The surface this binder covers is largely helical, a stretch of leucine and isoleucine side chains bordered by charged and polar groups. It belongs to an HTH merR-type domain-containing protein from Clostridium, and the sequence used here may represent just one domain.

Target sequence: MSHFEPIHQVPAKLGLTSSTLRHWEEKMLFHSQRDPQSGWRIYNTEALQRVLLVLLLRELDIPIRSVKIVLDSADPQIATKIINEKIYLVNTFQF

The binder is a 93-residue minibinder that meets the target mainly through its second and third helices and the loops beside them.

Starting sequence: QEEEEEEEEEDDDDDDDGENGKVNKLIRRLIRVSPRFIRVLRDFIKEGEEPYPYGGALFLLIPVLKRLIAISNNTKLKSLLSILEEIREEMSQ

Folding the sequences together gives this model.
Amino acid sequence: MSHFEPIHQVPAKLGLTSSTLRHWEEKMLFHSQRDPQSGWRIYNTEALQRVLLVLLLRELDIPIRSVKIVLDSADPQIATKIINEKIYLVNTFQF
Amino acid sequence: QEEEEEEEEEDDDDDDDGENGKVNKLIRRLIRVSPRFIRVLRDFIKEGEEPYPYGGALFLLIPVLKRLIAISNNTKLKSLLSILEEIREEMSQ
Repeated sequence: MSHFEPIHQVPAKLGLTSSTLRHWEEKMLFHSQRDPQSGWRIYNTEALQRVLLVLLLRELDIPIRSVKIVLDSADPQIATKIINEKIYLVNTFQF
Repeated sequence: QEEEEEEEEEDDDDDDDGENGKVNKLIRRLIRVSPRFIRVLRDFIKEGEEPYPYGGALFLLIPVLKRLIAISNNTKLKSLLSILEEIREEMSQ
């Protein structure tokens, strides 16, 4: 059994590659840390939670720049505006 | 220094109406990711961690999910909605 907690394995469980995570980190969506003993990239709880939100918003086809606004905004009305675009789109569906 | 733009453009599947095609694409994407996302959320709960630091933002997706479920009647999306509602209820105690 390794010293990994299941929660620290979250990016791999989601099927996220190192390249994708590095790209998102370069876009300032979250930050990884280095384990001082192993030198491996690790993610604290906040970073993992941001990764979860990023993935879900990206699957909804929300552009990365809008995802960053949602993550960085203290004002929930901004997040609501961005997500409402998808609500309006879904409401256009004709059965 | 920087990689290609990560915004992968999916080909339009364009046999659908324009807006219906966009909605069907969202449905397919969410169905695909749901099992992994649900598993991760359950792992957060098992560890005793709050799975969502932006609780309001994740829960803003609940109305979107409800509408996509009404369109698709998909069981994976229903399972995703169920765990999100469970987490929201527990956080409101």

All structures and binding effects here are computed rather than measured, so they may be mistaken. Each mutant is built from the best design so far, called the parent, and compared with it.

## Mutant 1: positions 19, 36 and 40

We begin with Glu19→Ser + Arg36→Tyr + Val40→Phe. In the parent, loop residue Glu19 lies against target Leu89 and Thr92. On helix 2, Arg36 hydrogen-bonds to the backbone of target Leu14, and Val40 sits among target Val10, Lys13, Leu14 and Leu52.

The combination appears highly detrimental to predicted binding, so the parent stays. Tyr36 touches target Lys13 and Leu14 without the hydrogen bond, Phe40 meets target Leu48 and Leu52, and Ser19 makes little contact. The binder shifts, perhaps because phenylalanine is too bulky for the valine's site, although no single replacement can be blamed.

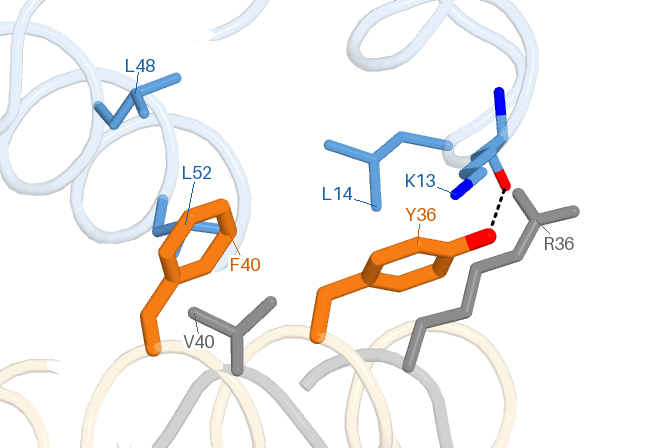
Val40→Phe and Arg36→Tyr near target Lys13, Leu14, Leu48 and Leu52, with the parent overlaid on the new pose, old side chains gray, new ones orange and target residues blue. Throughout, dashed lines are the polar contacts of just the one model drawn; a bond that most other predictions lack is treated as absent in the text.

## Mutant 2: positions 49, 53 and 63

Glu49→Asn + Pro53→Asp + Pro63→His changes two loop residues and one in helix 3, which touch target Ile7, Gln49 and Ile87, respectively.

In this variant, recognition of the target is predicted to be better, and it becomes the parent. The binder repositions, with His63 resting on target Thr80 and hydrogen-bonding to target Asn84. Asp53 makes a backbone hydrogen bond with target Gln49, while Asn49 has no stable partner. The new bonds may help, as may removing a proline from a helix, but their effects cannot be separated.

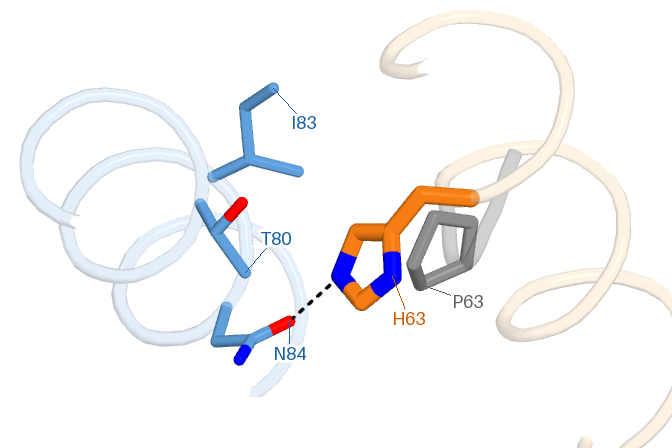
Pro63→His beside target Thr80, Ile83 and Asn84, with the parent overlaid on the new pose.

## Mutant 3: positions 37, 50 and 52

Next comes Phe37→Tyr + Glu50→Arg + Tyr52→Gln. Phe37, on helix 2, contacts target Leu52 and Leu55. In the loop, Glu50 has no lasting contact and Tyr52 grazes target Gln49.

What these replacements do, basically, is sharply reduce predicted binding, and they are dropped. The binder moves, leaving Tyr37 against target Leu55 and Leu56. Burying a hydroxyl among leucines could be costly, though the loop changes may contribute.

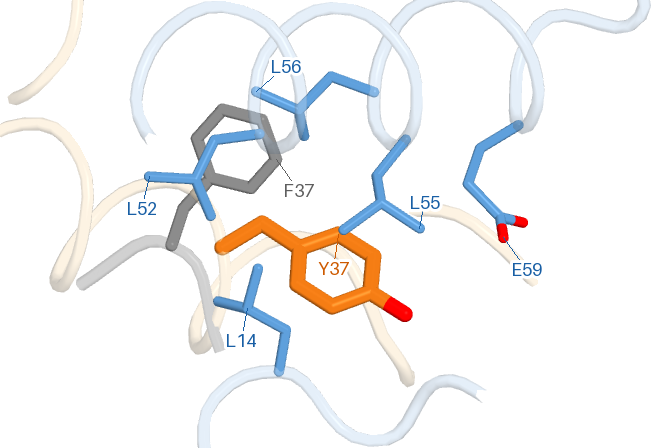
Phe37→Tyr among target Leu14, Leu52, Leu55, Leu56 and Glu59.

## Mutant 4: position 64

Val64→Thr puts a hydroxyl on a helix 3 side chain that touches target Leu60 and Ile83.

Following this replacement, the modelled complex shows essentially unchanged binding, and valine stays. Thr64 keeps both contacts, probably because it shares valine's branched shape.

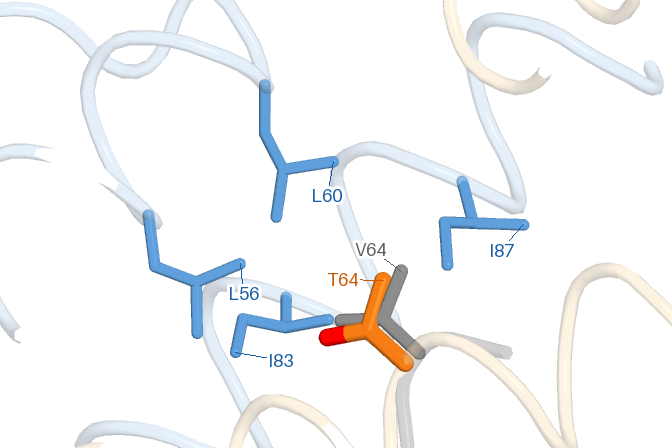
Val64→Thr near target Leu56, Leu60, Ile83 and Ile87.

## Mutant 5: position 36

Arg36→Gly removes the helix 2 side chain that lies on target Leu14 and bonds to its backbone.

The short version: likely no change in predicted binding, so arginine remains. Gly36 hardly reaches the target, and the binder shifts, losing the salt bridge from its Arg29 to target Asp61. New contacts from binder Glu19 and Asn20 may compensate.

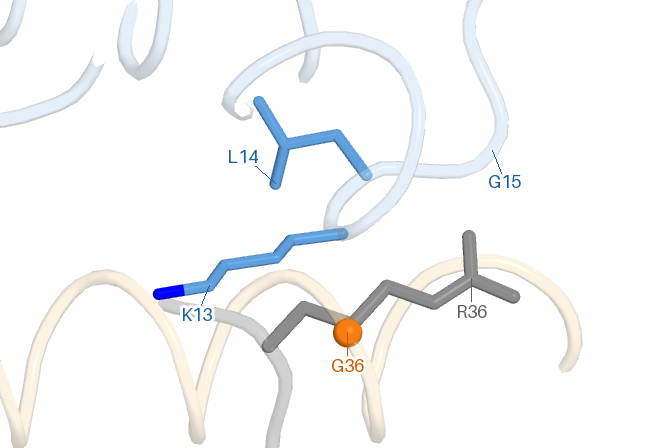
Arg36→Gly beside target Lys13, Leu14 and Gly15.

## Mutant 6: position 29

Arg29→Ser shortens a helix 2 residue that leans on target Glu59, hydrogen-bonds to its backbone and forms a salt bridge with target Asp61.

The replacement appears detrimental to computed binding and is not kept. Ser29 only brushes target Glu59. Serine presumably lacks the reach and charge for this acidic patch, and a new salt bridge from binder Arg32 to target Glu59 does not make up the loss.

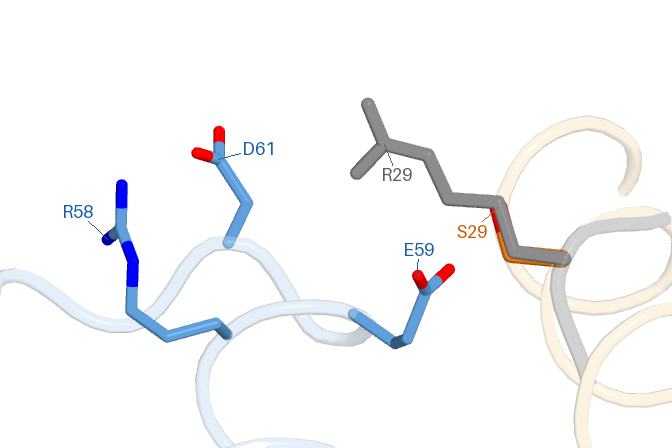
Arg29→Ser facing target Arg58, Glu59 and Asp61.

## Mutant 7: position 6

Glu6→Ser alters the binder's acidic N-terminal stretch, where the parent's glutamate has no regular target partner.

In this variant, predicted recognition of the target is intact, and the parent stands. Ser6 is equally unengaged, which probably explains the result.

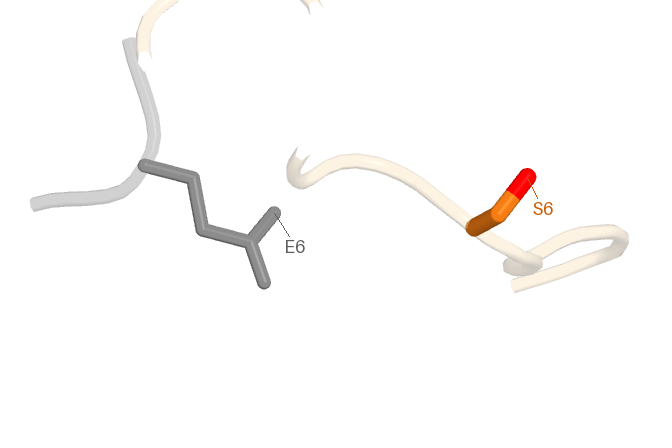
Glu6→Ser with the parent overlaid on the new pose and no target residue close enough to draw.

## Mutant 8: positions 30 and 47

Leu30→Ser + Glu47→Gln changes two helix 2 residues. Leu30 lightly touches target Leu56 and Leu60, and Glu47 skims target Pro6.

What the pair does is greatly reduce predicted binding, and it is discarded. No reliable bound arrangement emerges, so new contacts cannot explain the loss. Leu30 might support the binder's fold or shield the hydrophobic interface, but its replacement is not tested alone here.

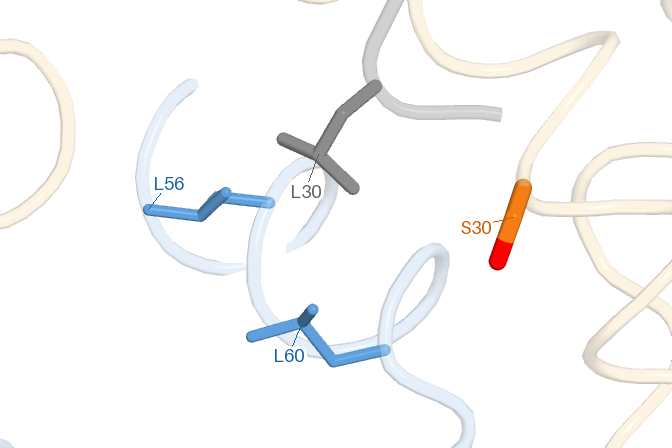
Leu30→Ser near target Leu56 and Leu60, with the mutant overlaid on the parent's pose.

## Mutant 9: position 53

Asp53→Glu lengthens the loop residue that makes a backbone hydrogen bond with target Gln49.

Following the replacement, the complex shows about the same predicted binding, and aspartate stays. Glu53 preserves both bond and charge, so the extra methylene seems to matter little.

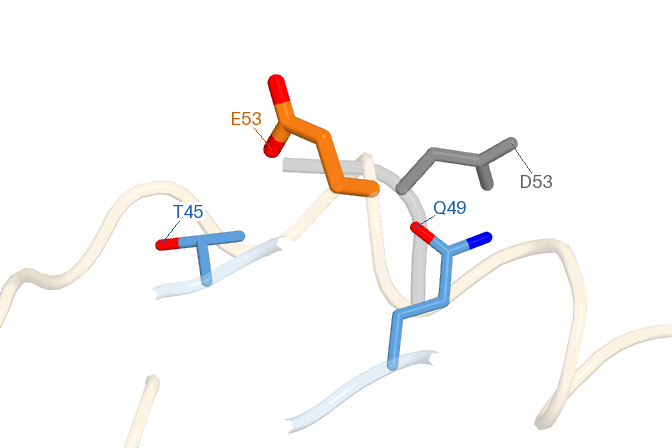
Asp53→Glu beside target Thr45 and Gln49.

## Mutant 10: positions 7 and 20

Glu7→Thr + Asn20→Asp involves a helix 1 residue with no settled contact and a loop residue that just reaches target Gln94.

In short, no change in binding is expected, and neither is adopted. Although the binder shifts, Thr7 remains free and Asp20 only grazes target Gln94 and Phe95. Both positions seem peripheral.

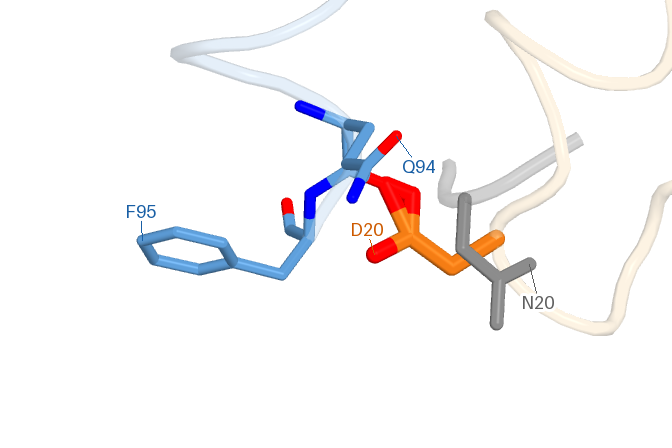
Asn20→Asp near target Gln94 and Phe95.

## Mutant 11: positions 23 and 71

Val23→Leu + Ile71→Lys acts near the target's C-terminus. Val23, on helix 2, contacts target Val90 and Asn91, and Ile71, on helix 3, meets the same asparagine.

The pair appears detrimental to modelled binding, so the parent is retained. Leu23 holds target Val90 but loses the asparagine, which Lys71 still touches. A poorer fit at position 23 or the new charge at 71 could be responsible.

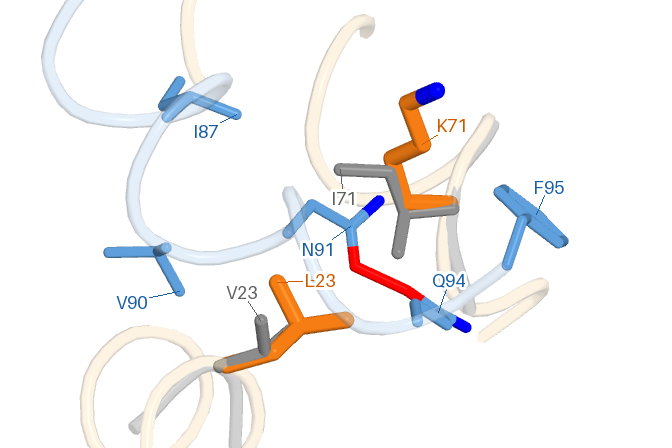
Val23→Leu and Ile71→Lys around target Ile87, Val90, Asn91, Gln94 and Phe95.

## Mutant 12: positions 19, 33 and 59

Now consider Glu19→Ala + Val33→Ala + Phe59→His. Val33, on helix 2, rests on target Leu55 and Glu59. Loop residue Glu19 brushes target Gln94, and helix 3 residue Phe59 brushes target Thr80.

In this variant, recognition is predicted to be poorer, and it is set aside. Ala19 settles against target Asn91 and Gln94, but Ala33 loses target Leu55 and His59 has no persistent contact. In the shifted pose, binder Arg29 also loses its bond to the target backbone. Reduced hydrophobic coverage is one plausible cause.

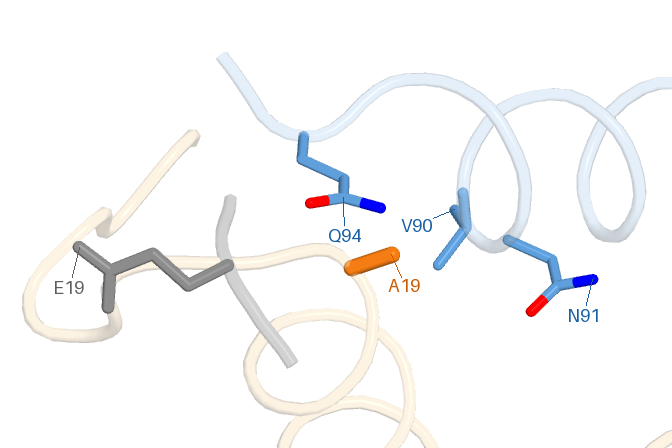
Glu19→Ala near target Val90, Asn91 and Gln94, with the parent overlaid on the new pose.

## Mutant 13: positions 30 and 36

Leu30→Val + Arg36→Lys changes helix 2, where Leu30 skirts target Leu56 and Leu60, and Arg36 bonds to the backbone of target Leu14.

What this does, basically, is leave predicted binding as it was, and the parent stays. Lys36 reproduces arginine's contacts, and Val30 still grazes target Leu60. Preserving charge at one site and hydrophobicity at the other seems sufficient.

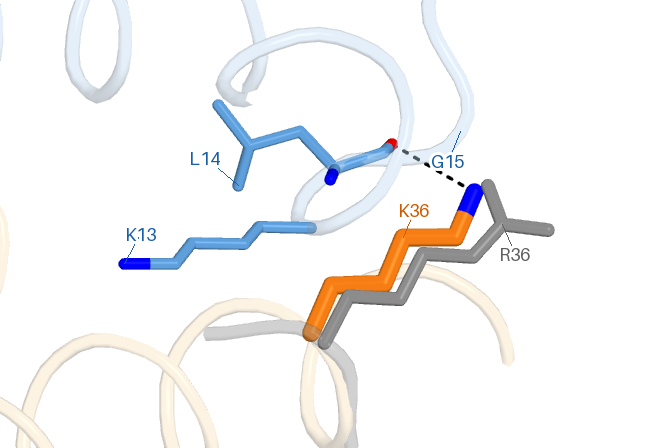
Arg36→Lys beside target Lys13, Leu14 and Gly15.

## Mutant 14: positions 22 and 56

Lys22→Pro + Gly56→Phe alters the early parts of helices 2 and 3. Lys22 makes glancing contact with target Val90 and Gln94, as does Gly56 with target Leu53.

Following these replacements, the complex shows improved predicted binding, and both enter the parent. Phe56 nestles among target Leu53, Val70, Ala74, Asp75, Pro76 and Ala79. It and binder Ala57 gain backbone hydrogen bonds with target Gln49, while Pro22 rests on target Gln94. Filling a mostly nonpolar hollow with a ring is an attractive explanation, although the proline may share the credit.

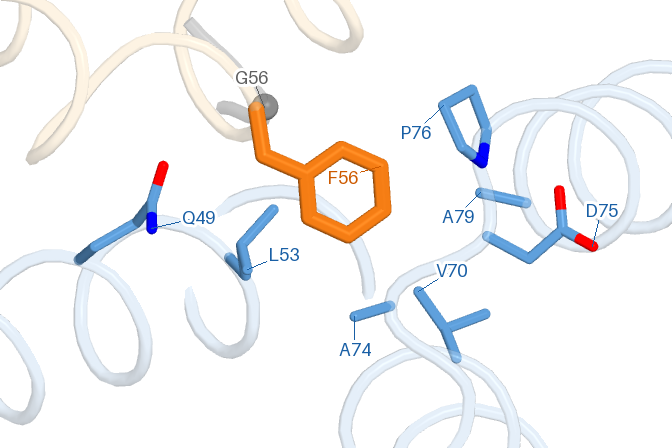
Gly56→Phe among target Gln49, Leu53, Val70, Ala74, Asp75, Pro76 and Ala79.

## Mutant 15: position 54

Tyr54→Phe removes the hydroxyl from a loop residue lying against target Leu48.

The short version: likely no change in computed binding, so tyrosine stays. Phe54 touches target Thr45, Leu48, Gln49 and Leu52, yet the broader contact brings no evident benefit. Contacts alone do not explain this result.

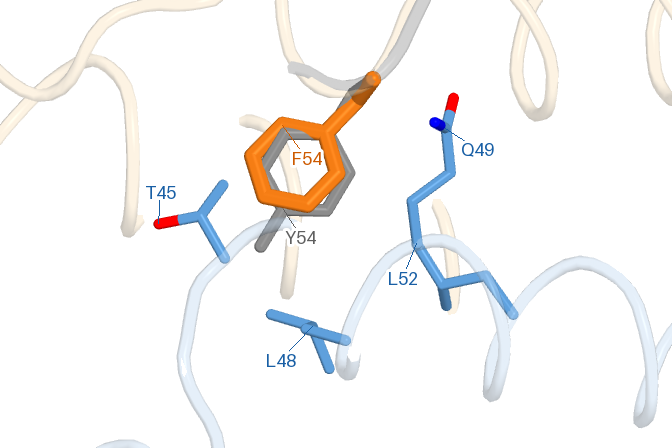
Tyr54→Phe near target Thr45, Leu48, Gln49 and Leu52.

## Mutant 16: position 30

Leu30→Ile reshapes the helix 2 side chain at the edge of target Leu56 and Leu60.

The replacement appears inconsequential for predicted binding and is not carried forward. Ile30 sits more firmly on target Leu60. Together with the valine and serine mutants, this suggests that hydrophobic character matters more here than exact shape.

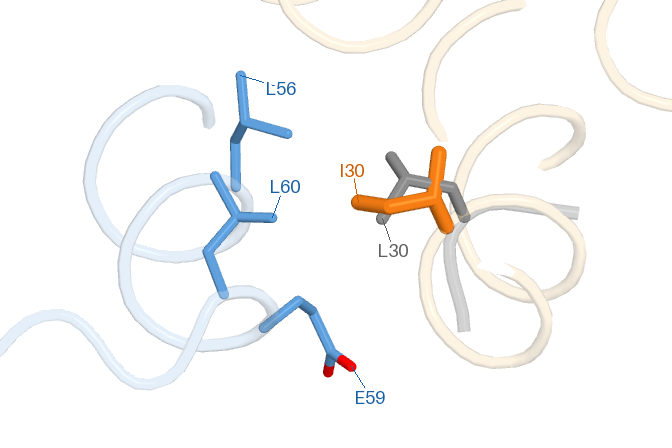
Leu30→Ile beside target Leu56, Glu59 and Leu60.

## Mutant 17: positions 3, 37 and 59

Glu3→Gln + Phe37→His + Phe59→Leu spans the N-terminal tail and both interface helices. Glu3 has no fixed partner, Phe37 covers target Leu52, Leu55 and Leu56, and Phe59 now contacts target Pro76 and Thr80.

In this variant, predicted recognition is far poorer, and the parent is kept. The binder cannot be placed with confidence, so its contacts are unknown. A polar histidine facing three leucines is a reasonable suspect, but the other replacements cannot be excluded.

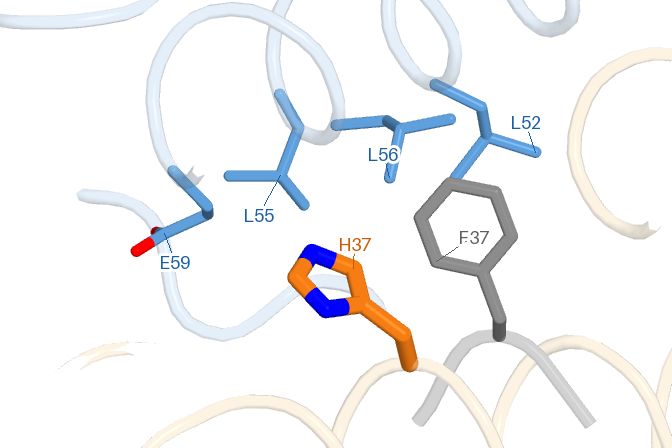
Phe37→His near target Leu52, Leu55, Leu56 and Glu59.

## Mutant 18: position 49

Asn49→Leu puts a hydrophobic side chain at a loop position where asparagine makes no sustained target contact.

What this replacement does is boost predicted binding, and the mutant becomes the parent. Leu49 lies against target Thr45, and binder Asp53 gains a hydrogen bond to the same threonine. Leucine probably offers a better nonpolar contact and helps seat the loop.

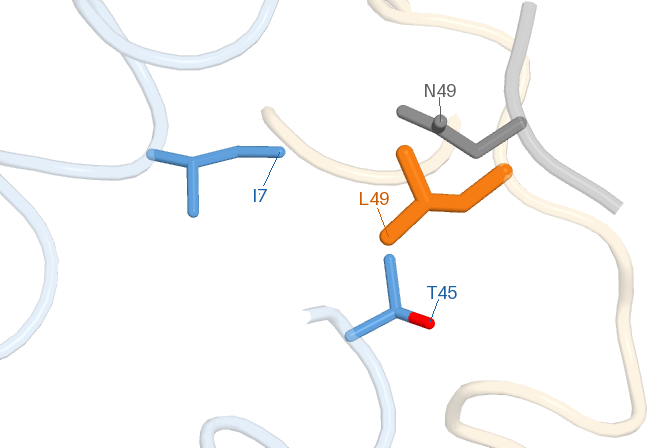
Asn49→Leu near target Ile7 and Thr45.

## What the predictions favor

The best design overall carries Lys22→Pro + Glu49→Leu + Pro53→Asp + Gly56→Phe + Pro63→His. Its predicted binding is far better than the starting design's, and its interface is modelled with confidence.

Final sequence: QEEEEEEEEEDDDDDDDGENGPVNKLIRRLIRVSPRFIRVLRDFIKEGLEPYDYGFALFLLIHVLKRLIAISNNTKLKSLLSILEEIREEMSQ

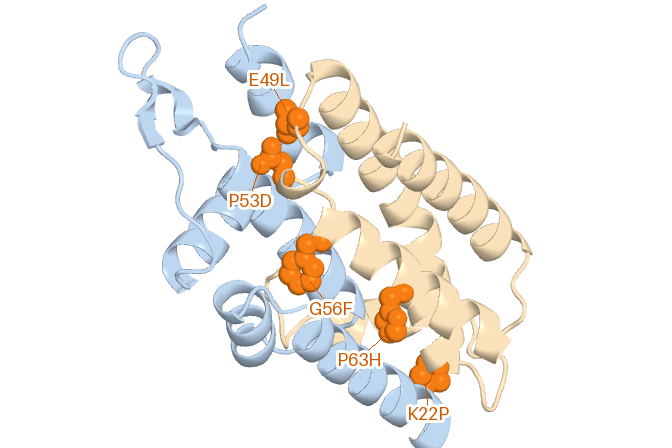
The whole final complex, with the target pale blue, the binder pale orange and side chains that differ from the start as orange spheres.

The predictions favor a hydrophobic face built from two helices. On helix 2, Val33, Phe37, Val40 and Phe44 cover the target's leucine-rich surface. On helix 3, Leu60, Leu61 and Val64 extend that coverage toward target Ile83, and an aromatic ring at position 56 fills the hollow beside target Val70 and Pro76. In the connecting loop, leucine at 49 is the only gain isolated by a single replacement.

Around this face, the models favor matched polar groups: binder Arg29 for target Glu59 and Asp61, binder His63 for target Asn84, and an acidic residue at binder position 53, in a stretch whose backbone bonds to target Gln49. Binder position 30 accepts leucine, isoleucine or valine, while positions 6, 7, 20, 36, 54 and 64 each tolerate at least one replacement.

The clearest thing to avoid is shortening binder Arg29 to serine. With less certainty, because they come from combined replacements, the predictions also argue against polar rings at 37, serine at 30, alanine at 33, a bulky ring at 40, and leucine at 23 paired with lysine at 71.